Shaping a minibinder against GrdX

The target is the bacterial protein GrdX, represented here by this sequence: MEFTIVTNNSEVSKKYGDTYNVHYEQCSYEGILTVARDYVHKGYGLLTHPLSGSVKPNETPFKTIIVVKNNVDHSMDSLKIIESSIETASKFKYSKKTTDEEILDDFRCIDLSLVENVINRLA

The starting design is a three-helix minibinder of 70 residues: GLLERFKEVYKEYAEVNPDIDPDDNDFIEEYFEAVEEIAEENPAFGEEIEQDFEIFINAMEKLVARRRRR

Structure prediction before any mutation:
Amino acid sequence: MEFTIVTNNSEVSKKYGDTYNVHYEQCSYEGILTVARDYVHKGYGLLTHPLSGSVKPNETPFKTIIVVKNNVDHSMDSLKIIESSIETASKFKYSKKTTDEEILDDFRCIDLSLVENVINRLA
Amino acid sequence: GLLERFKEVYKEYAEVNPDIDPDDNDFIEEYFEAVEEIAEENPAFGEEIEQDFEIFINAMEKLVARRRRR
């Protein structure tokens, strides 16, 4: 299975960038959702749910989403899922965000752990 | 369940991280409701969503324990 890891988490890019296709983007949580939506509009399917296991924007700015090319069975459902996810995330857009680097590192590690679990299930 | 475990660990994490609002319970409930609706509409993701929340909760519990030792 050939997949692309869409992430704003530098730890994910660092760990998997040499092994898999990683689209790293320095952007907000909401920004990553729009990057994933662009992939879905190009015919990619969502392999992971955009809100699955993630901390909301007011708790973490980090998000990783995995997409797969030519997944016809999921392409229409993926569009509905990503648009619903963007709408849900927008409800919390104005929540207070941390600037504490230790807390940000905690969230990077949590996001990385979630990605590791998904990749292990794919292997 | 997972919602109650998440509320408990979020509260504990907020206690050791002053930038985190411990009273943001409405946000947590809205988030879980949205995730449950999506899992209901897409059963293939339901099991993954539960596994991912367990991983998230366990990771936060470890972070709380680590910070309390500081």

The site on GrdX combines a loop running from Thr48 to Glu59 with helices bearing Ile81, Phe92, Asp106, Ile110 and Arg121. Every verdict on binding comes from a computed assessment of a modelled interface, so neither structures nor outcomes are measured. Each mutant is compared with the parent, the best design so far, and its changes are dropped unless it becomes the new parent.

Is the mutant with Ile38Lys and Phe45Ile a stronger binder than the parent? No, it is predicted to be weaker. In the parent, binder Ile38 rests on target His49, and binder Phe45 covers target Thr48, His49 and Ile81. The mutant cannot be placed reliably; adding a charge and removing a ring may spoil this patch.

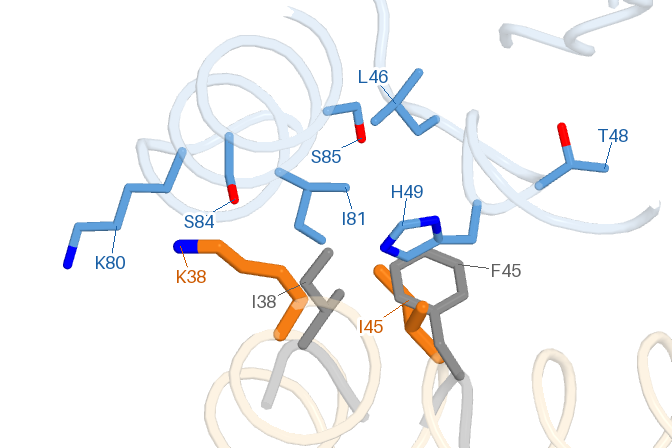
Phe45Ile and Ile38Lys near target Thr48, His49 and Ile81, with old side chains gray, new ones orange and target residues blue. Here and below, any dashes link polar atoms that lie close in one sampled model; some don't hold up in repeat predictions, and the text doesn't count them.

Would Val35Tyr with Leu63Asn count as affinity maturation? No, the pair erodes predicted affinity. Binder Val35 originally meets target Leu51, while binder Leu63 lies against target Asp106 and Ile110. No dependable model of the complex emerges, so crowding by tyrosine and lost hydrophobic contact from asparagine both remain possibilities.

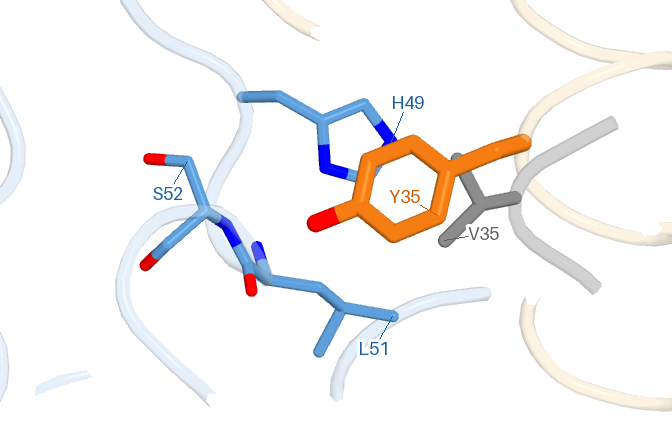
Val35Tyr beside target His49, Leu51 and Ser52.

Would Ile38Leu with Phe53Leu hurt the binder's grip? No, binding is expected to hold steady. Binder Leu38 keeps target His49 and adds target Leu51, while binder position 53 loses its contact with target Gly53. The gains and losses may cancel, or may simply matter little.

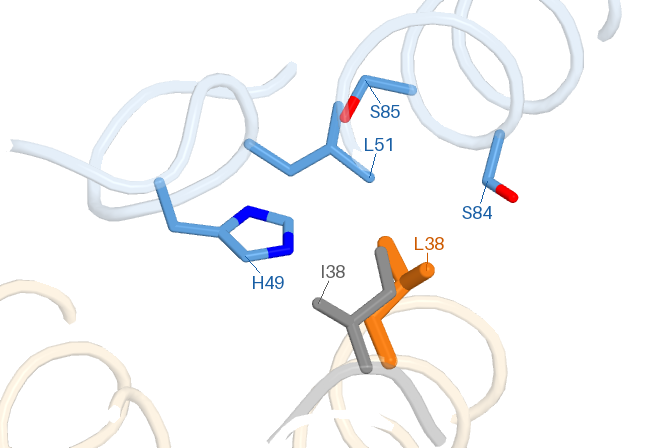
Ile38Leu beside target His49 and Leu51.

Imagine a mutant that differs from the parent only by Ile49Lys: how would its affinity compare? Its predicted affinity is lower. Binder Ile49, on the third helix, only grazes target Ser52, yet with lysine there the binding arrangement becomes uncertain. This spot probably tolerates a positive charge poorly.

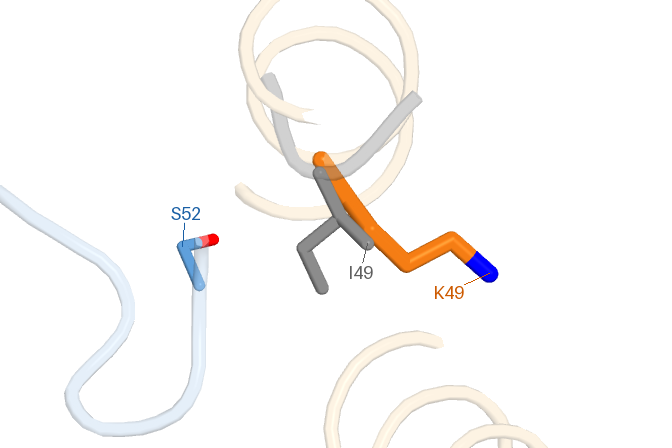
Ile49Lys beside target Ser52.

Would Glu48Arg with Ile55Met compromise the binder's hold? Probably not; the modelled hold stays about the same. Binder position 48 draws back from target Arg121, and binder Met55 keeps target Asn117 but loses target Leu114. These particular contacts appear to allow some latitude.

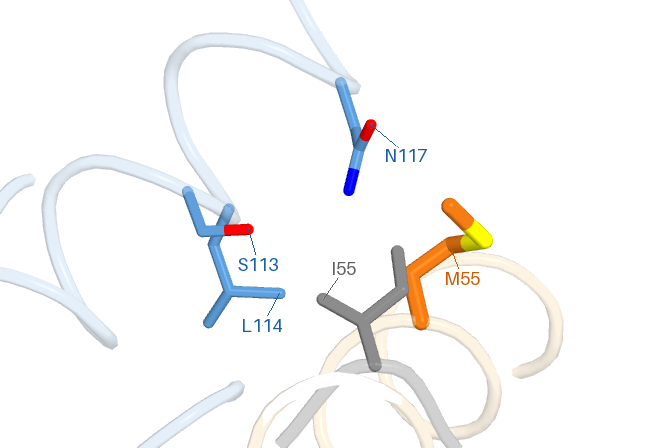
Ile55Met beside target Ser113, Leu114 and Asn117.

Does the mutant with Ala34Val and Ile49Phe outperform the parent? Yes, it is predicted to bind better, and it becomes the parent. Binder Phe49 lies against target His49, Leu51 and Ser52, where isoleucine hardly reached the loop. Binder Val34 touches target Thr88 less than alanine did, so the broad ring is the likelier contributor, though neither change is tested alone.

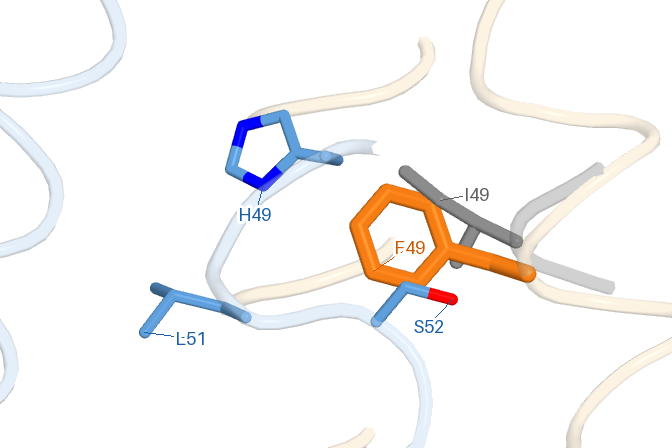
Ile49Phe beside target His49, Leu51 and Ser52.

Is the mutant with Phe49His, Met60Gln and Arg67Ser a stronger binder? No, it is predicted to be far weaker, with no trustworthy placement on the target. The binder gives up the Phe49 ring on the loop, a light touch from Met60 on target Ile110, and the Arg67 salt bridge to target Asp106. Their shares in the loss cannot be separated.

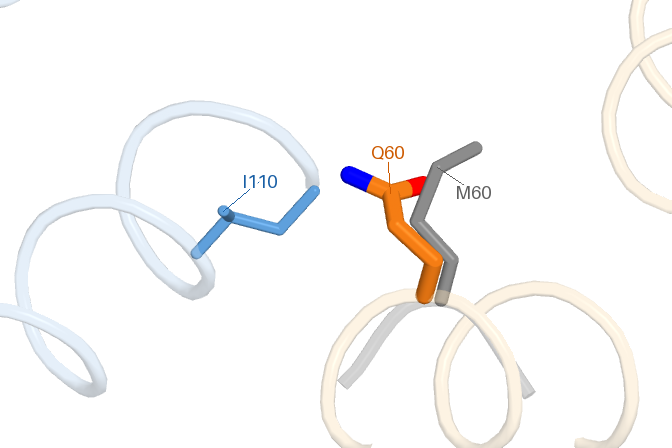
Met60Gln near target Ile110, with the mutant laid onto the parent's pose.

Would Phe27Glu, Phe32Leu and Phe45Leu together mature affinity? No, computed affinity falls. Binder Glu27 gains a salt bridge to target Lys56, and binder position 32 has no lasting contact either way. Binder Leu45, however, only brushes target Ile81, whereas phenylalanine also covered target Thr48 and His49. Losing that ring is a plausible cause.

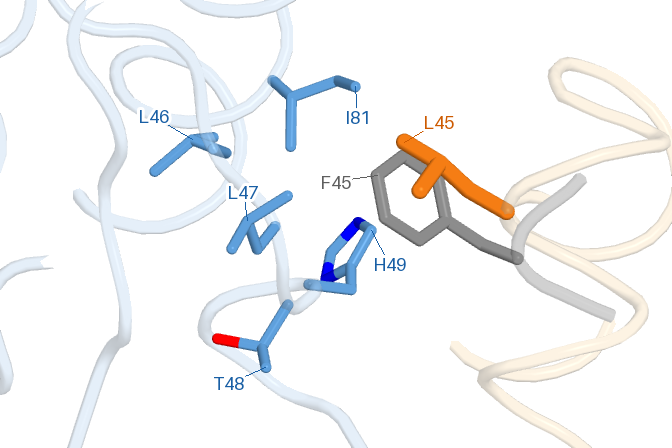
Phe45Leu beside target Thr48, His49 and Ile81.

Would Tyr31Val hurt the binder's grip? Yes, it greatly weakens predicted binding. Binder Tyr31, on the second helix, hydrogen-bonds to the target backbone at Leu51, Gly53 and Ser54. Valine has neither the reach nor the hydroxyl, and the mutant finds no convincing fit, suggesting that this tyrosine anchors the binder to the loop.

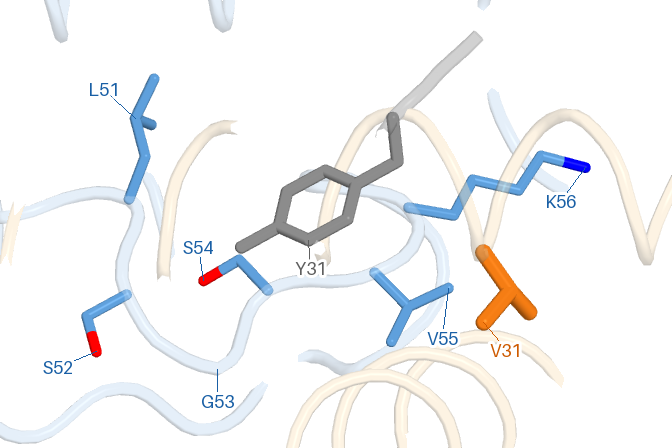
Tyr31Val near target Leu51 through Lys56, with the mutant laid onto the parent's pose.

Imagine the parent with just Phe27Glu, Ile28Ala and Leu63Phe: how would affinity compare? It is predicted to be higher, and all three changes carry forward. Binder position 27 moves from target Val55 and Lys56 to target Phe92, while binder Ala28 makes only slight contact. The backbone of binder Asp24 gains a hydrogen bond to target Lys56. Binder Phe63 keeps leucine's partners, target Asp106 and Ile110. More room at the loop and broader cover on the helix could both help.

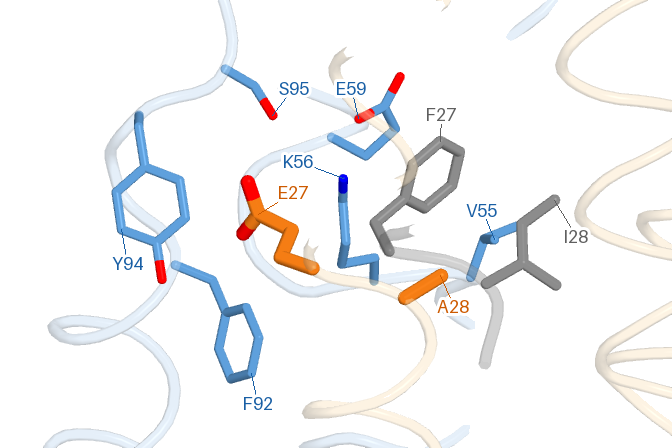
Phe27Glu and Ile28Ala near target Val55, Lys56 and Phe92.

Would Tyr10Pro, Asp24Phe and Glu27Ser compromise the hold? It seems unlikely, as predicted binding is about the same. Binder position 10 loses its hydrogen bond and packing with target Glu59, but binder Phe24 now leans on that residue, and binder Ser27 hydrogen-bonds to target Lys56. The new contacts may compensate for the old.

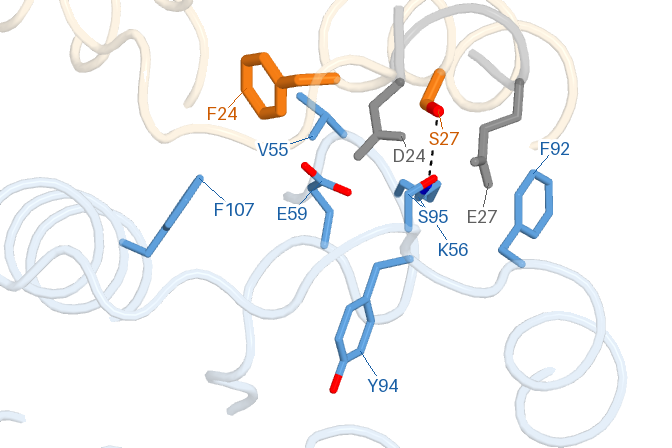
Glu27Ser and Asp24Phe near target Lys56, Glu59 and Phe92.

Does the Gln51Arg mutant outperform the parent? Yes, its computed binding is better, making it the new parent. Binder Gln51 hydrogen-bonded to target Arg121, whereas the new arginine lies against it, bringing two positive charges together. Arginines can stack, but the contacts do not clearly explain this gain.

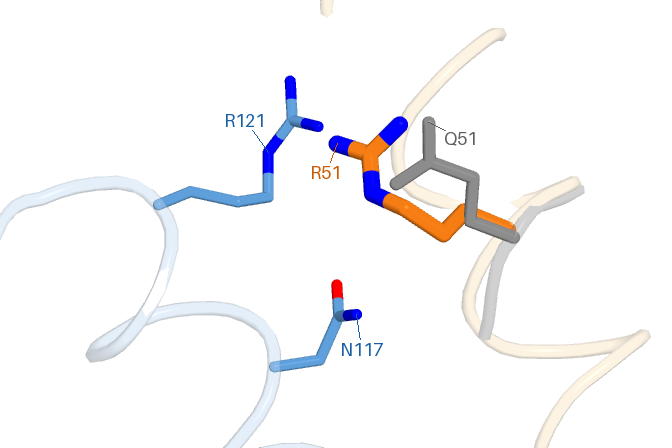
Gln51Arg beside target Asn117 and Arg121.

Is the mutant with Tyr31Trp and Asp52Tyr a stronger binder? No, it is predicted to be much weaker. In the parent, binder Tyr31 hydrogen-bonds to the backbone of target Leu51, and binder Asp52 to target Ser52 and the Gly53 backbone. The mutant has no well-defined bound position, perhaps because the bulkier rings cannot preserve these close polar contacts.

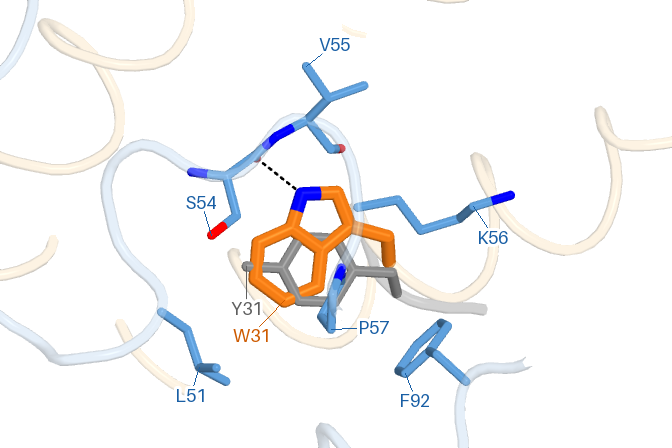
Tyr31Trp near target Leu51, Lys56, Pro57 and Phe92.

Would Phe56Ile with Ala59Leu count as affinity maturation? Yes, predicted affinity rises, and both changes are kept. Binder position 56 stays on target Val55 while trading target Phe107 and Ile110 for Gly53 and Leu114. Binder Leu59 offers target Ile110 more hydrophobic surface than alanine did. Redistributing bulk along the helix may improve the fit.

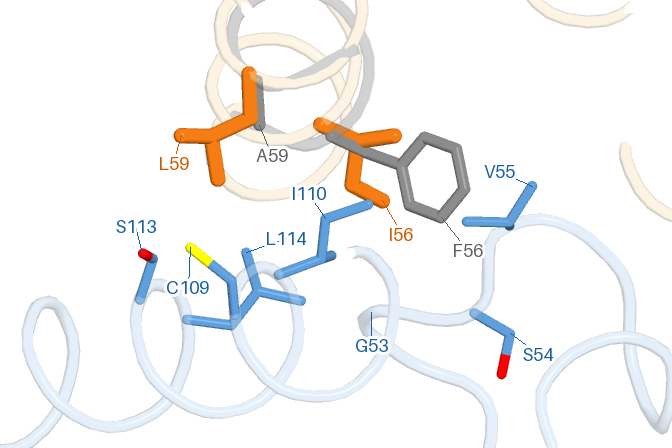
Phe56Ile and Ala59Leu near target Gly53, Val55, Ile110 and Leu114.

Would Ala28Glu with Phe63Tyr hurt the grip? Yes, modelled binding weakens sharply. Binder Glu28 forms a salt bridge with target Lys56, but binder Asp24 loses its backbone hydrogen bond to that lysine. Binder Tyr63 retains target Asp106 while losing Cys109 and Ile110, so its hydroxyl may be ill suited to that nonpolar patch.

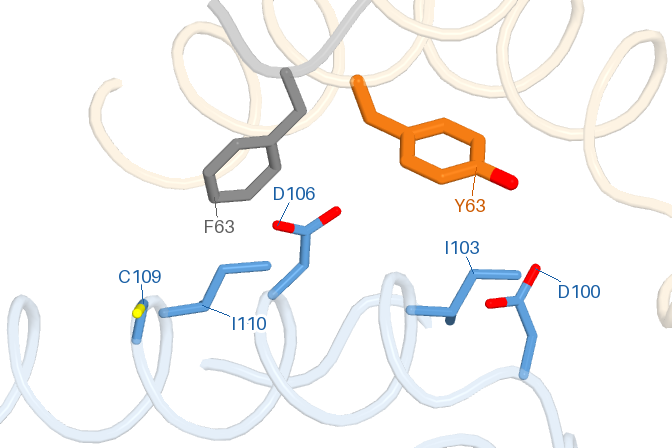
Phe63Tyr beside target Asp106, Cys109 and Ile110.

Imagine changing only Ala28Glu, Glu48Pro and Leu59Lys: how would affinity compare? It is predicted to be lower. The salt bridge to target Lys56 appears again, and binder Lys59 keeps target Ile110 and hydrogen-bonds to target Ser113. Binder Pro48, however, loses glutamate's hydrogen bonds to target Ser52 and the His49 backbone. Proline may also distort the third helix, whose Phe49 slips off target Leu51.

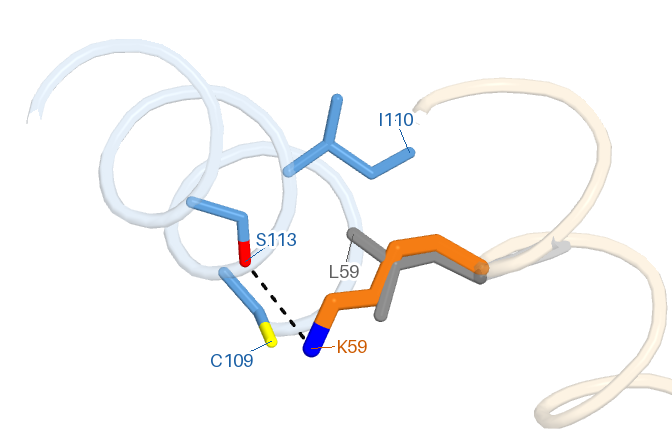
Leu59Lys beside target Cys109, Ile110 and Ser113.

Would Ile20Leu, Asp24Ser and Tyr31Glu compromise the hold? Yes, it is expected to loosen. Binder Leu20 stays on target Ile103, and binder Ser24 hydrogen-bonds to target Lys56 and Glu59. Binder Glu31 keeps target Pro57 but loses the hydrogen bond to the target Leu51 backbone, which again points toward the tyrosine.

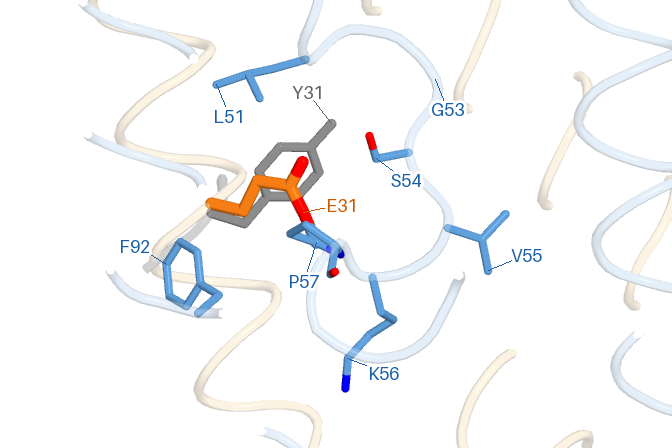
Tyr31Glu near target Leu51, Ser54 and Pro57.

The best design overall carries Phe27Glu, Ile28Ala, Ala34Val, Ile49Phe, Gln51Arg, Phe56Ile, Ala59Leu and Leu63Phe, and is predicted to bind far better than the start. Its sequence is: GLLERFKEVYKEYAEVNPDIDPDDNDEAEEYFEVVEEIAEENPAFGEEFERDFEIIINLMEKFVARRRRR

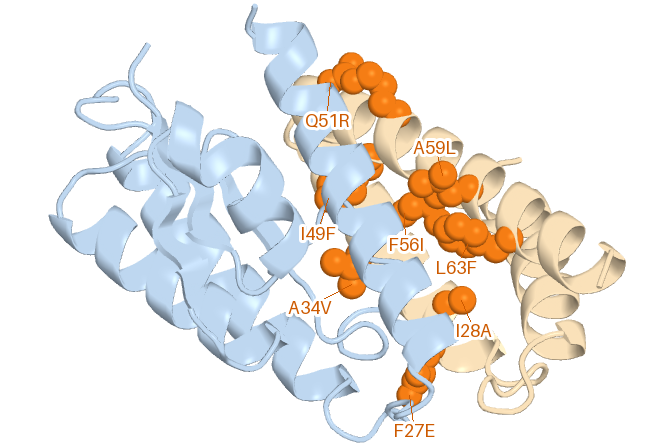
The final complex, with the target pale blue, the binder pale orange and side chains that differ from the start as orange spheres.

At the target loop, the predictions favor a binder that combines aromatic packing with hydrogen bonds to the backbone. Binder Tyr31 has the clearest support, since every mutant replacing it fares worse, including a single change. Phenylalanines at binder positions 45 and 49 cover the surface around target His49, while binder Asp52 and the more replaceable Glu48 supply polar contacts.

Around target Ile110 and Leu114, the predictions favor hydrophobic side chains, namely binder Ile56, Leu59 and Phe63, though each arrives with other changes. At the edges, they favor binder Arg51 beside target Arg121 and retain binder Arg67 opposite target Glu102 and Asp106. They argue against lysine at binder position 49 and, less directly, against smaller side chains at 45, proline at 48 and polar groups at 63. An added salt bridge to target Lys56 does not rescue predicted binding in mutants that give up packing elsewhere.